The target is the Co2+/Mg2+ efflux protein ApaG from Flavobacteriia; the chain shown may be one domain of it.

Target sequence: MTRKTINNIKISVKTNFRDDVSDVNHGSYLYNYRIVIQNLGINEIQLLRRYWKIEHLNHGASIVSGEGVVGEQPILQQNEVFAYMSGCQMIAPIGRMSGYYTFKDLVTGEVFPVEIPAFQLVYPAIMN

The site is mostly a face of β-strands with a few loop residues at its edge. It has three kinds of surface. One is basic: Arg3, Lys10, Lys14 and Arg34. One is largely apolar: Val81, Phe82, Ala83, Tyr84 and Met85. Around them lie polar and acidic residues, among them Gln38, Gln77, Asn79 and Glu80.

The binder is a nanobody, numbered sequentially along the chain shown.

Starting binder sequence: QVQLVETGGGSVQAGDSLTLSCAASERISSLDFMGWYRQVPGKEREPVAALNLFDDSINYADSVEGRFTISRDNAKNTMYLRMSSLKPEDTAVYYCAALALRSDGKFEKYWGQGTQVTVSS

Co-folded model of the target and the binder:
Amino acid sequence: MTRKTINNIKISVKTNFRDDVSDVNHGSYLYNYRIVIQNLGINEIQLLRRYWKIEHLNHGASIVSGEGVVGEQPILQQNEVFAYMSGCQMIAPIGRMSGYYTFKDLVTGEVFPVEIPAFQLVYPAIMN
Amino acid sequence: QVQLVETGGGSVQAGDSLTLSCAASERISSLDFMGWYRQVPGKEREPVAALNLFDDSINYADSVEGRFTISRDNAKNTMYLRMSSLKPEDTAVYYCAALALRSDGKFEKYWGQGTQVTVSS
């Protein structure tokens, strides 16, 4: 588990390799990542946007950005949690995801970024 | 599908203690979040205590810090809220909540039906 707290927003990430749907013989490595976001601040906040950098070892990188996560822009009161799970297809046995969310403080109107802790996606067979 | 049942509500006097229970239909250790909320008529439901099961951390609303204690018993599949030094302002319907994965792959918050706590001076 990878975790980071910035501006009183705690982001935690766990990953799973999807052996059931991967096709490693054809360069398809599928992972789930589960993210938990907790508002440790006093003011109500709303997740507005996501920005991801997805790196494939020796195969370059791509950017994924957009509004919300999994079709939602959750609003979190103090200590509330939002969780979601999504997938990532890698074309290499080792990859890395990093990025940030953009939040709005619904009391002050301030819009600010919160870094997502970078995490690796490693095909289990090469972790000897 | 998570079912949650609150028990332990009732009427008490200011300064008294009361313990609420929330029995879950699924293993608590398999959830990402459980918590207690309360609602006063005419106001929105507010979080009281949070059990982040992803990292086992606990957080409280400022108004109850030091007076309320959340805990769990995994063997009984039950979460508790021990409320001490109760004040008339703690009068509310108390709900437990859990965050669980739906069949469509999205996470959703599930709620109990609530239990009334009334604190008279």

In the starting model, binder Asp55 forms salt bridges with target Arg3 and Lys10, and binder Asp32 forms one with target Arg34. Binder Phe54 lies against a broad patch from Met1 to Val36. From CDR3, Leu99, Leu101 and Phe107 cover the apolar strand, while Lys109 pairs with target Glu80. The structures and the binding outcomes here are all computational estimates, drawn from predicted interfaces; nothing has been measured.

The starting design is the first template. A mutant predicted to bind better replaces it; otherwise the template stays.

## Phe107Leu, in CDR3

Report the expected binding outcome of Phe107Leu relative to the template.

Binding is predicted to improve greatly, so Leu107 enters the template. Phe107 rests on target Arg34, Ala83 and Tyr84; Leu107 sits on Phe82 and Ala83 instead. Elsewhere the ledger is mixed. Binder Phe54 gains a backbone hydrogen bond to Lys14, but Asn59 loses its hydrogen bond to Gln38, and Lys109 loses its salt bridge with Glu80. The contacts alone do not predict so large a gain; a plausible inference is that a smaller apolar side chain fits this spot better.

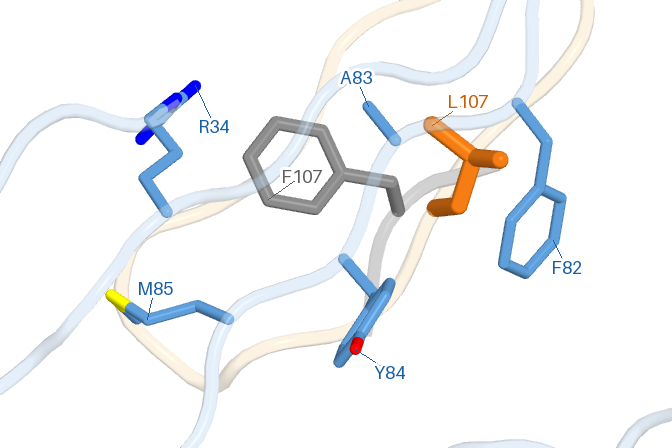
Close-up of Phe107Leu, with the old side chain in gray, the new one in orange and target residues Arg34, Phe82, Ala83, Tyr84 and Met85 in blue. Here and below, any dashes link polar atoms that lie close in one sampled model; the text goes by what most predictions agree on, which may be fewer bonds.

## Asp32Tyr, in CDR1

Does Asp32Tyr reduce the binder's affinity for the target?

Yes, by a wide margin in the prediction, and the template keeps Asp32. In the template, Asp32 forms a salt bridge with target Arg34, a natural match of opposite charges. The mutant gives no reliable model of the complex, so there are no new contacts to read. Loss of the charge pair may contribute, since tyrosine is neutral, but that is only an inference.

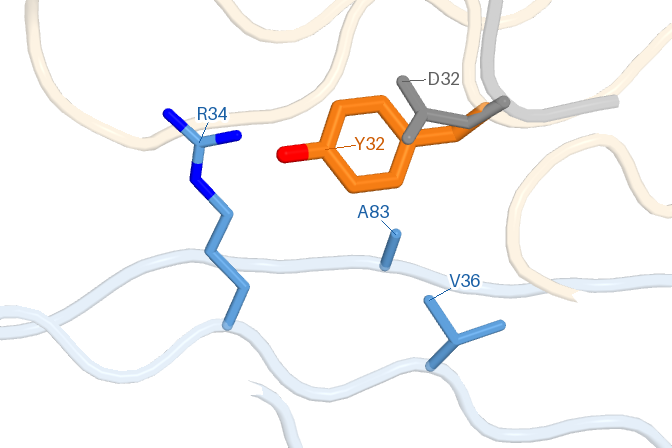
Close-up of Asp32Tyr, with target residues Arg34, Val36 and Ala83.

## Arg102Phe, in CDR3

Should Arg102Phe be prioritized when choosing which binders to make?

No; predicted binding falls, and Arg102 stays. This residue sits at the rim of the interface, with only marginal contact to target Met85, and Phe102 does no better. Two contacts even appear elsewhere: Asn59 hydrogen-bonds to Gln38, and Lys109 forms a salt bridge with Glu80. The contacts therefore do not explain the loss.

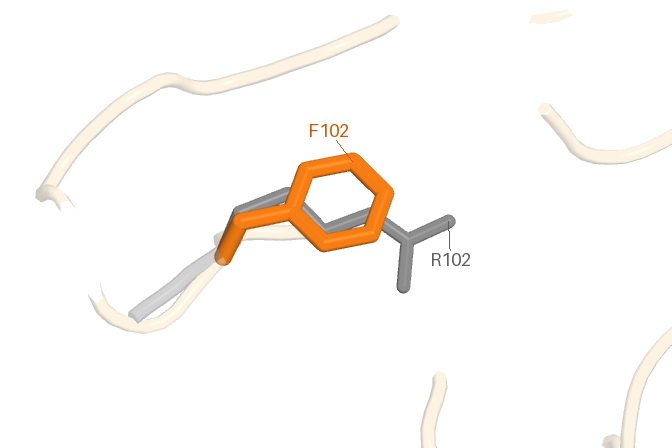
Close-up of Arg102Phe, where no target residue is close enough to be drawn.

## Asn59His, in CDR2

Tighter or looser binding after Asn59His?

Neither, really: the prediction is about level, and the template keeps Asn59. Asn59 rests against target Asn79. His59 keeps that contact, adds Leu40 and makes a hydrogen bond to Gln38, while binder Asn52 also comes to lie against Gln38. Both side chains are polar and suit these polar neighbors, which may be why the exchange is tolerated. The longer contact list brings no predicted benefit.

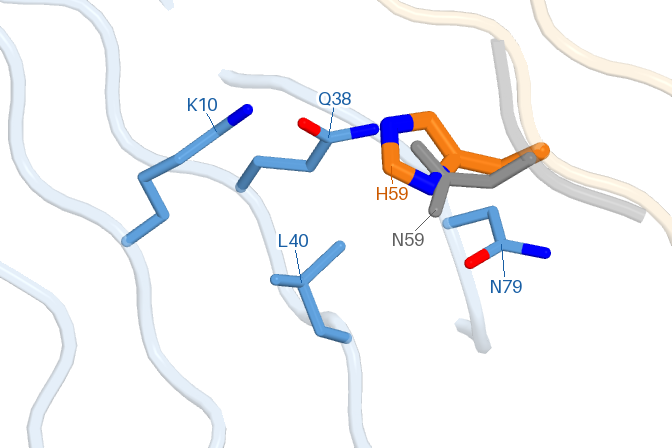
Close-up of Asn59His, with target residues Lys10, Gln38, Leu40 and Asn79.

## Leu107Ala, in CDR3

What is the likely effect of Leu107Ala?

Likely a gain in binding, by the prediction, so Ala107 replaces Leu107 in the template. Leu107 touches target Phe82 and Ala83; Ala107 touches only Phe82. Meanwhile binder Asp32 now also reaches Val36 and Ala83, and Asn59 hydrogen-bonds to Gln38, although Leu101 loses Met85. Going from phenylalanine to leucine to alanine, each smaller side chain has been predicted better, which suggests that bulk is unwelcome here.

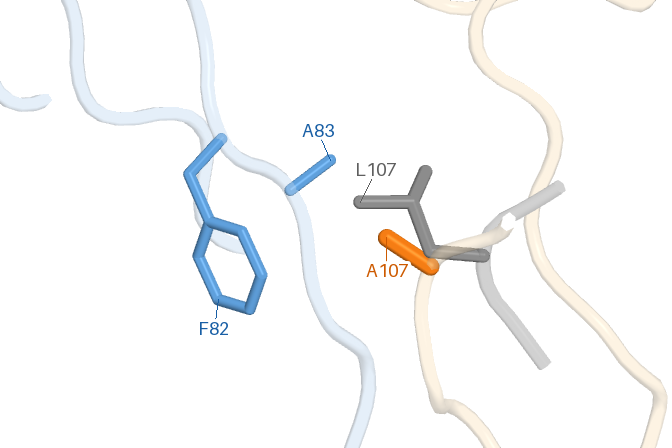
Close-up of Leu107Ala, with target residues Phe82 and Ala83.

## Asp32Tyr, now beside Ala107

True or false: relative to the current template, Asp32Tyr would favor binding to the target.

True, according to the prediction, and Tyr32 joins the template. Asp32 has its salt bridge with target Arg34 and contacts with Val36 and Ala83. Tyr32 exchanges the salt bridge for a hydrogen bond to Arg34, and it also lies against Arg34 and Ala83. The same mutation is predicted to be harmful when residue 107 is leucine. Only that residue differs between the two templates, so the effect depends on it; perhaps the smaller alanine leaves room for the larger tyrosine.

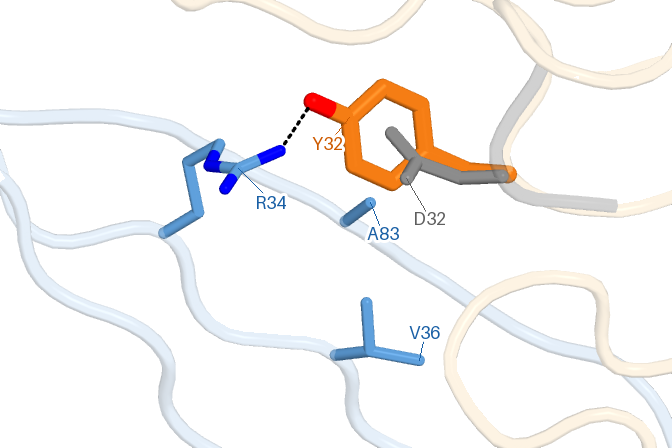
Close-up of Asp32Tyr in the Ala107 template, with target residues Arg34, Val36 and Ala83.

## Asp104Leu, in CDR3

Report the expected binding outcome of Asp104Leu relative to the template.

Binding is predicted to be severely impaired, and Asp104 is retained. Asp104 makes only slight contact with target Met85. Leu104 reaches much more, touching Val70, Glu72 and Phe82, but the binder as a whole is modelled in a different pose. An exposed apolar side chain may favor a different docking, so the local gain in contact cannot be read as an improvement to the original interface.

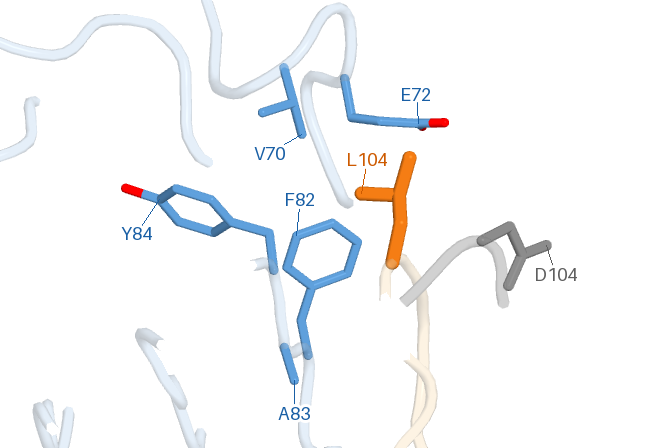
Close-up of Asp104Leu, with the old binder laid onto the new pose and target residues Val70, Glu72, Phe82, Ala83 and Tyr84.

## Ser103Gly, in CDR3

Does Ser103Gly reduce the binder's affinity for the target?

No, the prediction leaves it about as it is, and the template keeps Ser103. Ser103 has only a fringe contact with target Met85, and Gly103 has the same. The mutation removes a small polar side chain that does little at the interface, which is probably why little changes.

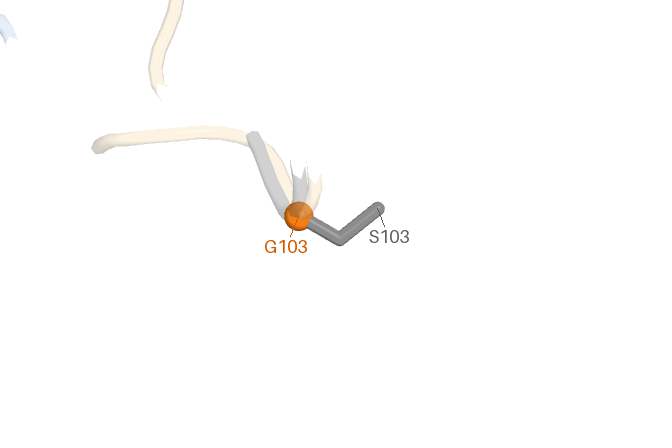
Close-up of Ser103Gly, where no target residue is close enough to be drawn.

## Leu101Arg, in CDR3

Should Leu101Arg be prioritized when choosing which binders to make?

No, it belongs low on the list; predicted binding drops sharply, and Leu101 stays. Leu101 lies on target Ala83 and Tyr84. In the mutant, the binder is modelled in another pose, where Arg101 hydrogen-bonds to and rests on His59, away from the original contacts. The likely reason is that a long, charged side chain is a poor replacement for a compact apolar one on this surface.

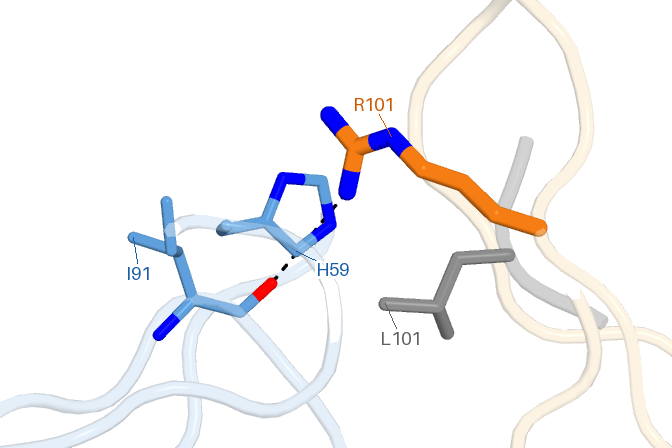
Close-up of Leu101Arg, with the old binder laid onto the new pose and target residues His59 and Ile91.

## Phe33Tyr, in CDR1

Tighter or looser binding after Phe33Tyr?

Neither to any clear degree; the prediction is about the same, and Phe33 remains in the template. Phe33 rests on target Val81. Tyr33 keeps that contact and also touches Glu80, without a hydrogen bond in the model. The aromatic ring is common to both residues, so it may supply most of what this position offers.

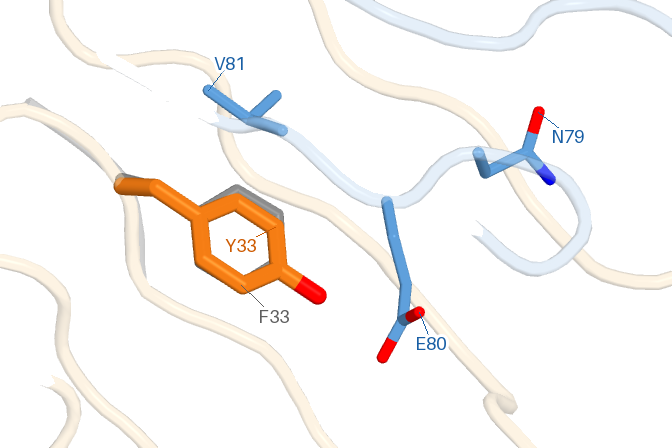
Close-up of Phe33Tyr, with target residues Asn79, Glu80 and Val81.

## Leu101Trp, in CDR3

What is the likely effect of Leu101Trp?

Likely a large loss in binding, as predicted, so Leu101 stays. Trp101 covers more of the target than leucine does: Arg34 and Met85 as well as Ala83 and Tyr84. Its neighbors pay, however. Binder Leu99 loses Phe82 and Ala83, and Asn52 loses Val81, though Lys106 gains a hydrogen bond to the backbone of Val70. Tryptophan is much bulkier than leucine, and it may be crowding out contacts made by other residues.

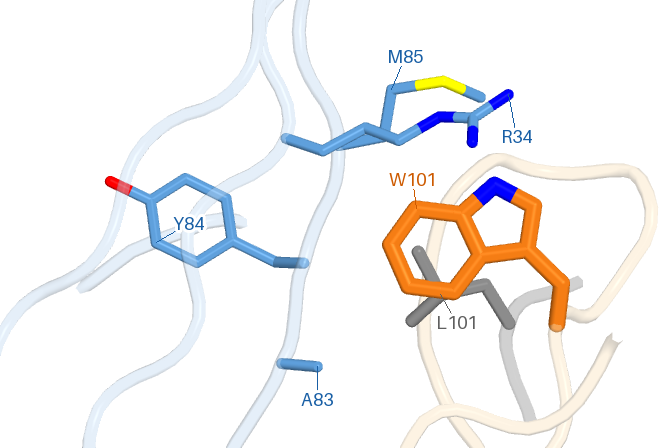
Close-up of Leu101Trp, with target residues Arg34, Ala83, Tyr84 and Met85.

## Ser57Thr, in CDR2

True or false: relative to the template, Ser57Thr would favor binding to the target.

False; predicted binding is essentially unaffected, and the template keeps Ser57. Ser57 hydrogen-bonds to target Lys10, and Thr57 does the same. Both side chains carry a hydroxyl group, so the extra methyl of threonine seems to be neither a help nor a hindrance.

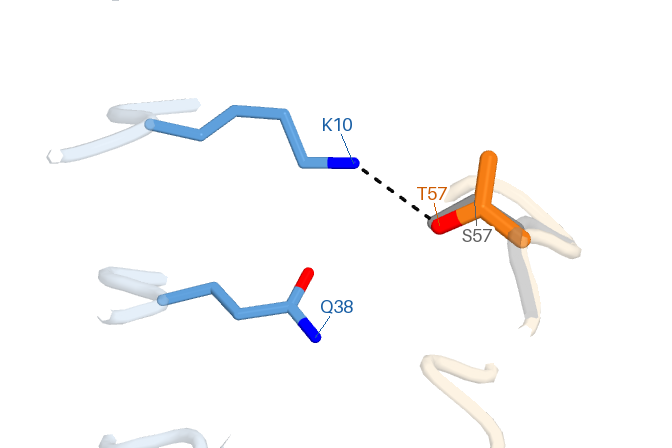
Close-up of Ser57Thr, with target residues Lys10 and Gln38.

## Asn52Lys, in CDR2

Report the expected binding outcome of Asn52Lys relative to the template.

A large impairment is predicted, and Asn52 stays. Asn52 hydrogen-bonds to target Gln38 and rests against Val81. With Lys52 the model offers no dependable placement of the binder, so the fate of those contacts is unknown. One possible reason is charge: lysine brings a positive side chain to a region of the target that already contains the basic Lys10.

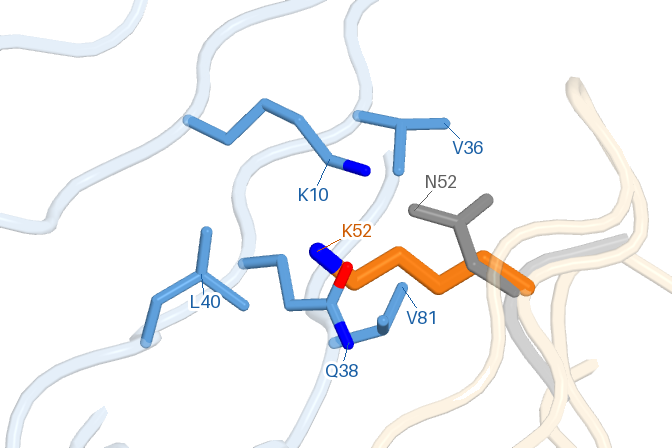
Close-up of Asn52Lys, with the mutant laid onto the earlier design's pose and target residues Lys10, Val36, Gln38, Leu40 and Val81.

## Leu99Arg, in CDR3

Does Leu99Arg reduce the binder's affinity for the target?

Yes, the prediction is a plain reduction, and Leu99 is kept. Leu99 covers target Val81, Phe82 and Ala83. Arg99 gives up that apolar contact for a salt bridge with Glu80. Around it, binder Tyr37 loses its hydrogen bond to Glu80, and Tyr32 leaves Arg34 for Val81, Phe82 and the backbone of Ala83. The new charge pair is sensible chemistry, but it apparently does not repay the lost apolar contact and the rearrangement.

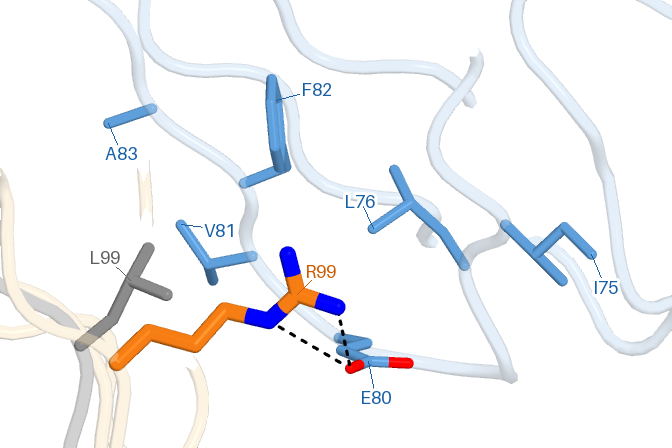
Close-up of Leu99Arg, with target residues Ile75, Leu76, Glu80, Val81, Phe82 and Ala83.

## Leu101Tyr, in CDR3

Should Leu101Tyr be prioritized when choosing which binders to make?

No; the model expects much weaker binding, and the template is unchanged. Leu101 rests on target Ala83 and Tyr84, whereas Tyr101 holds no lasting contact with the target. Binder Tyr32 also loses its hydrogen bond to Arg34, and Leu99 loses Ala83. Arginine, tryptophan and tyrosine are all larger than leucine, and all are predicted to be much worse here, which hints that the position has little tolerance for size.

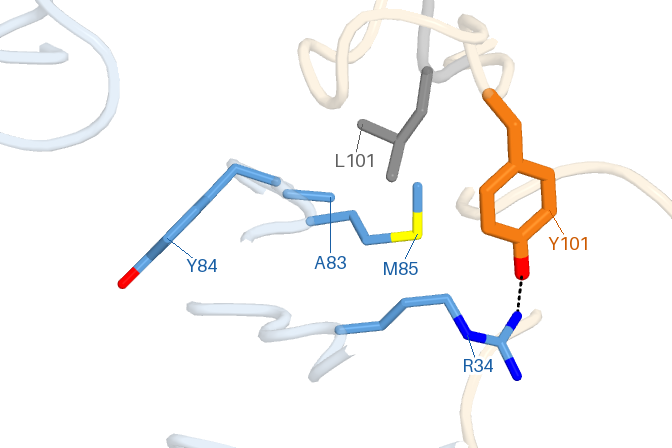
Close-up of Leu101Tyr, with target residues Arg34, Ala83, Tyr84 and Met85.

## The best design

The best design is the template with Tyr32 and Ala107. It differs from the starting binder only by Asp32Tyr and Phe107Ala, the latter reached by way of leucine, and it is predicted to bind far better.

Final binder sequence: QVQLVETGGGSVQAGDSLTLSCAASERISSLYFMGWYRQVPGKEREPVAALNLFDDSINYADSVEGRFTISRDNAKNTMYLRMSSLKPEDTAVYYCAALALRSDGKAEKYWGQGTQVTVSS

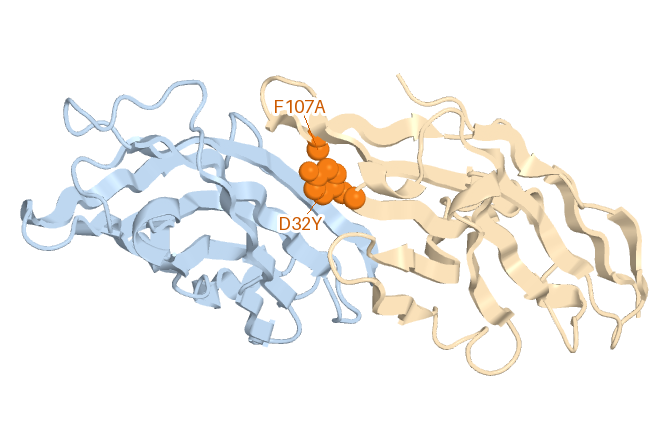
The whole final complex, with the target in pale blue, the binder in pale orange and the side chains that differ from the start as orange spheres.

## What this target wants from a binder

The predictions favor compact apolar side chains from CDR3 against the strand from Val81 to Tyr84. Leucine serves best of those tried at 99 and 101. Arginine is unfavorable at both, and the bulky aromatics tried at 101 are too. Position 107 favors alanine over leucine, and leucine over phenylalanine.

Opposite target Arg34, position 32 can use an acidic side chain or a tyrosine, but tyrosine is favored only with alanine at 107. These two positions should be considered together.

In CDR2, the predictions favor keeping the polar, uncharged Asn52 near Gln38 and avoiding lysine there. Asp55, opposite Arg3 and Lys10, and Phe54, on its broad patch, look important from their contacts, but neither has been varied. The same caution applies to Tyr37 and Lys109, which both meet Glu80.

Some positions are forgiving of the one change tried: tyrosine at 33, threonine at 57, histidine at 59 and glycine at 103. At the rim, Arg102 and Asp104 are favored over phenylalanine and leucine respectively, although their own contacts are too slight to show why.

The broader lesson is that more contact is not always better. Trp101 and Leu104 each touch more of the target than the residue they replace, yet both are predicted to bind much worse. A mutation is best judged by what it does to the whole interface.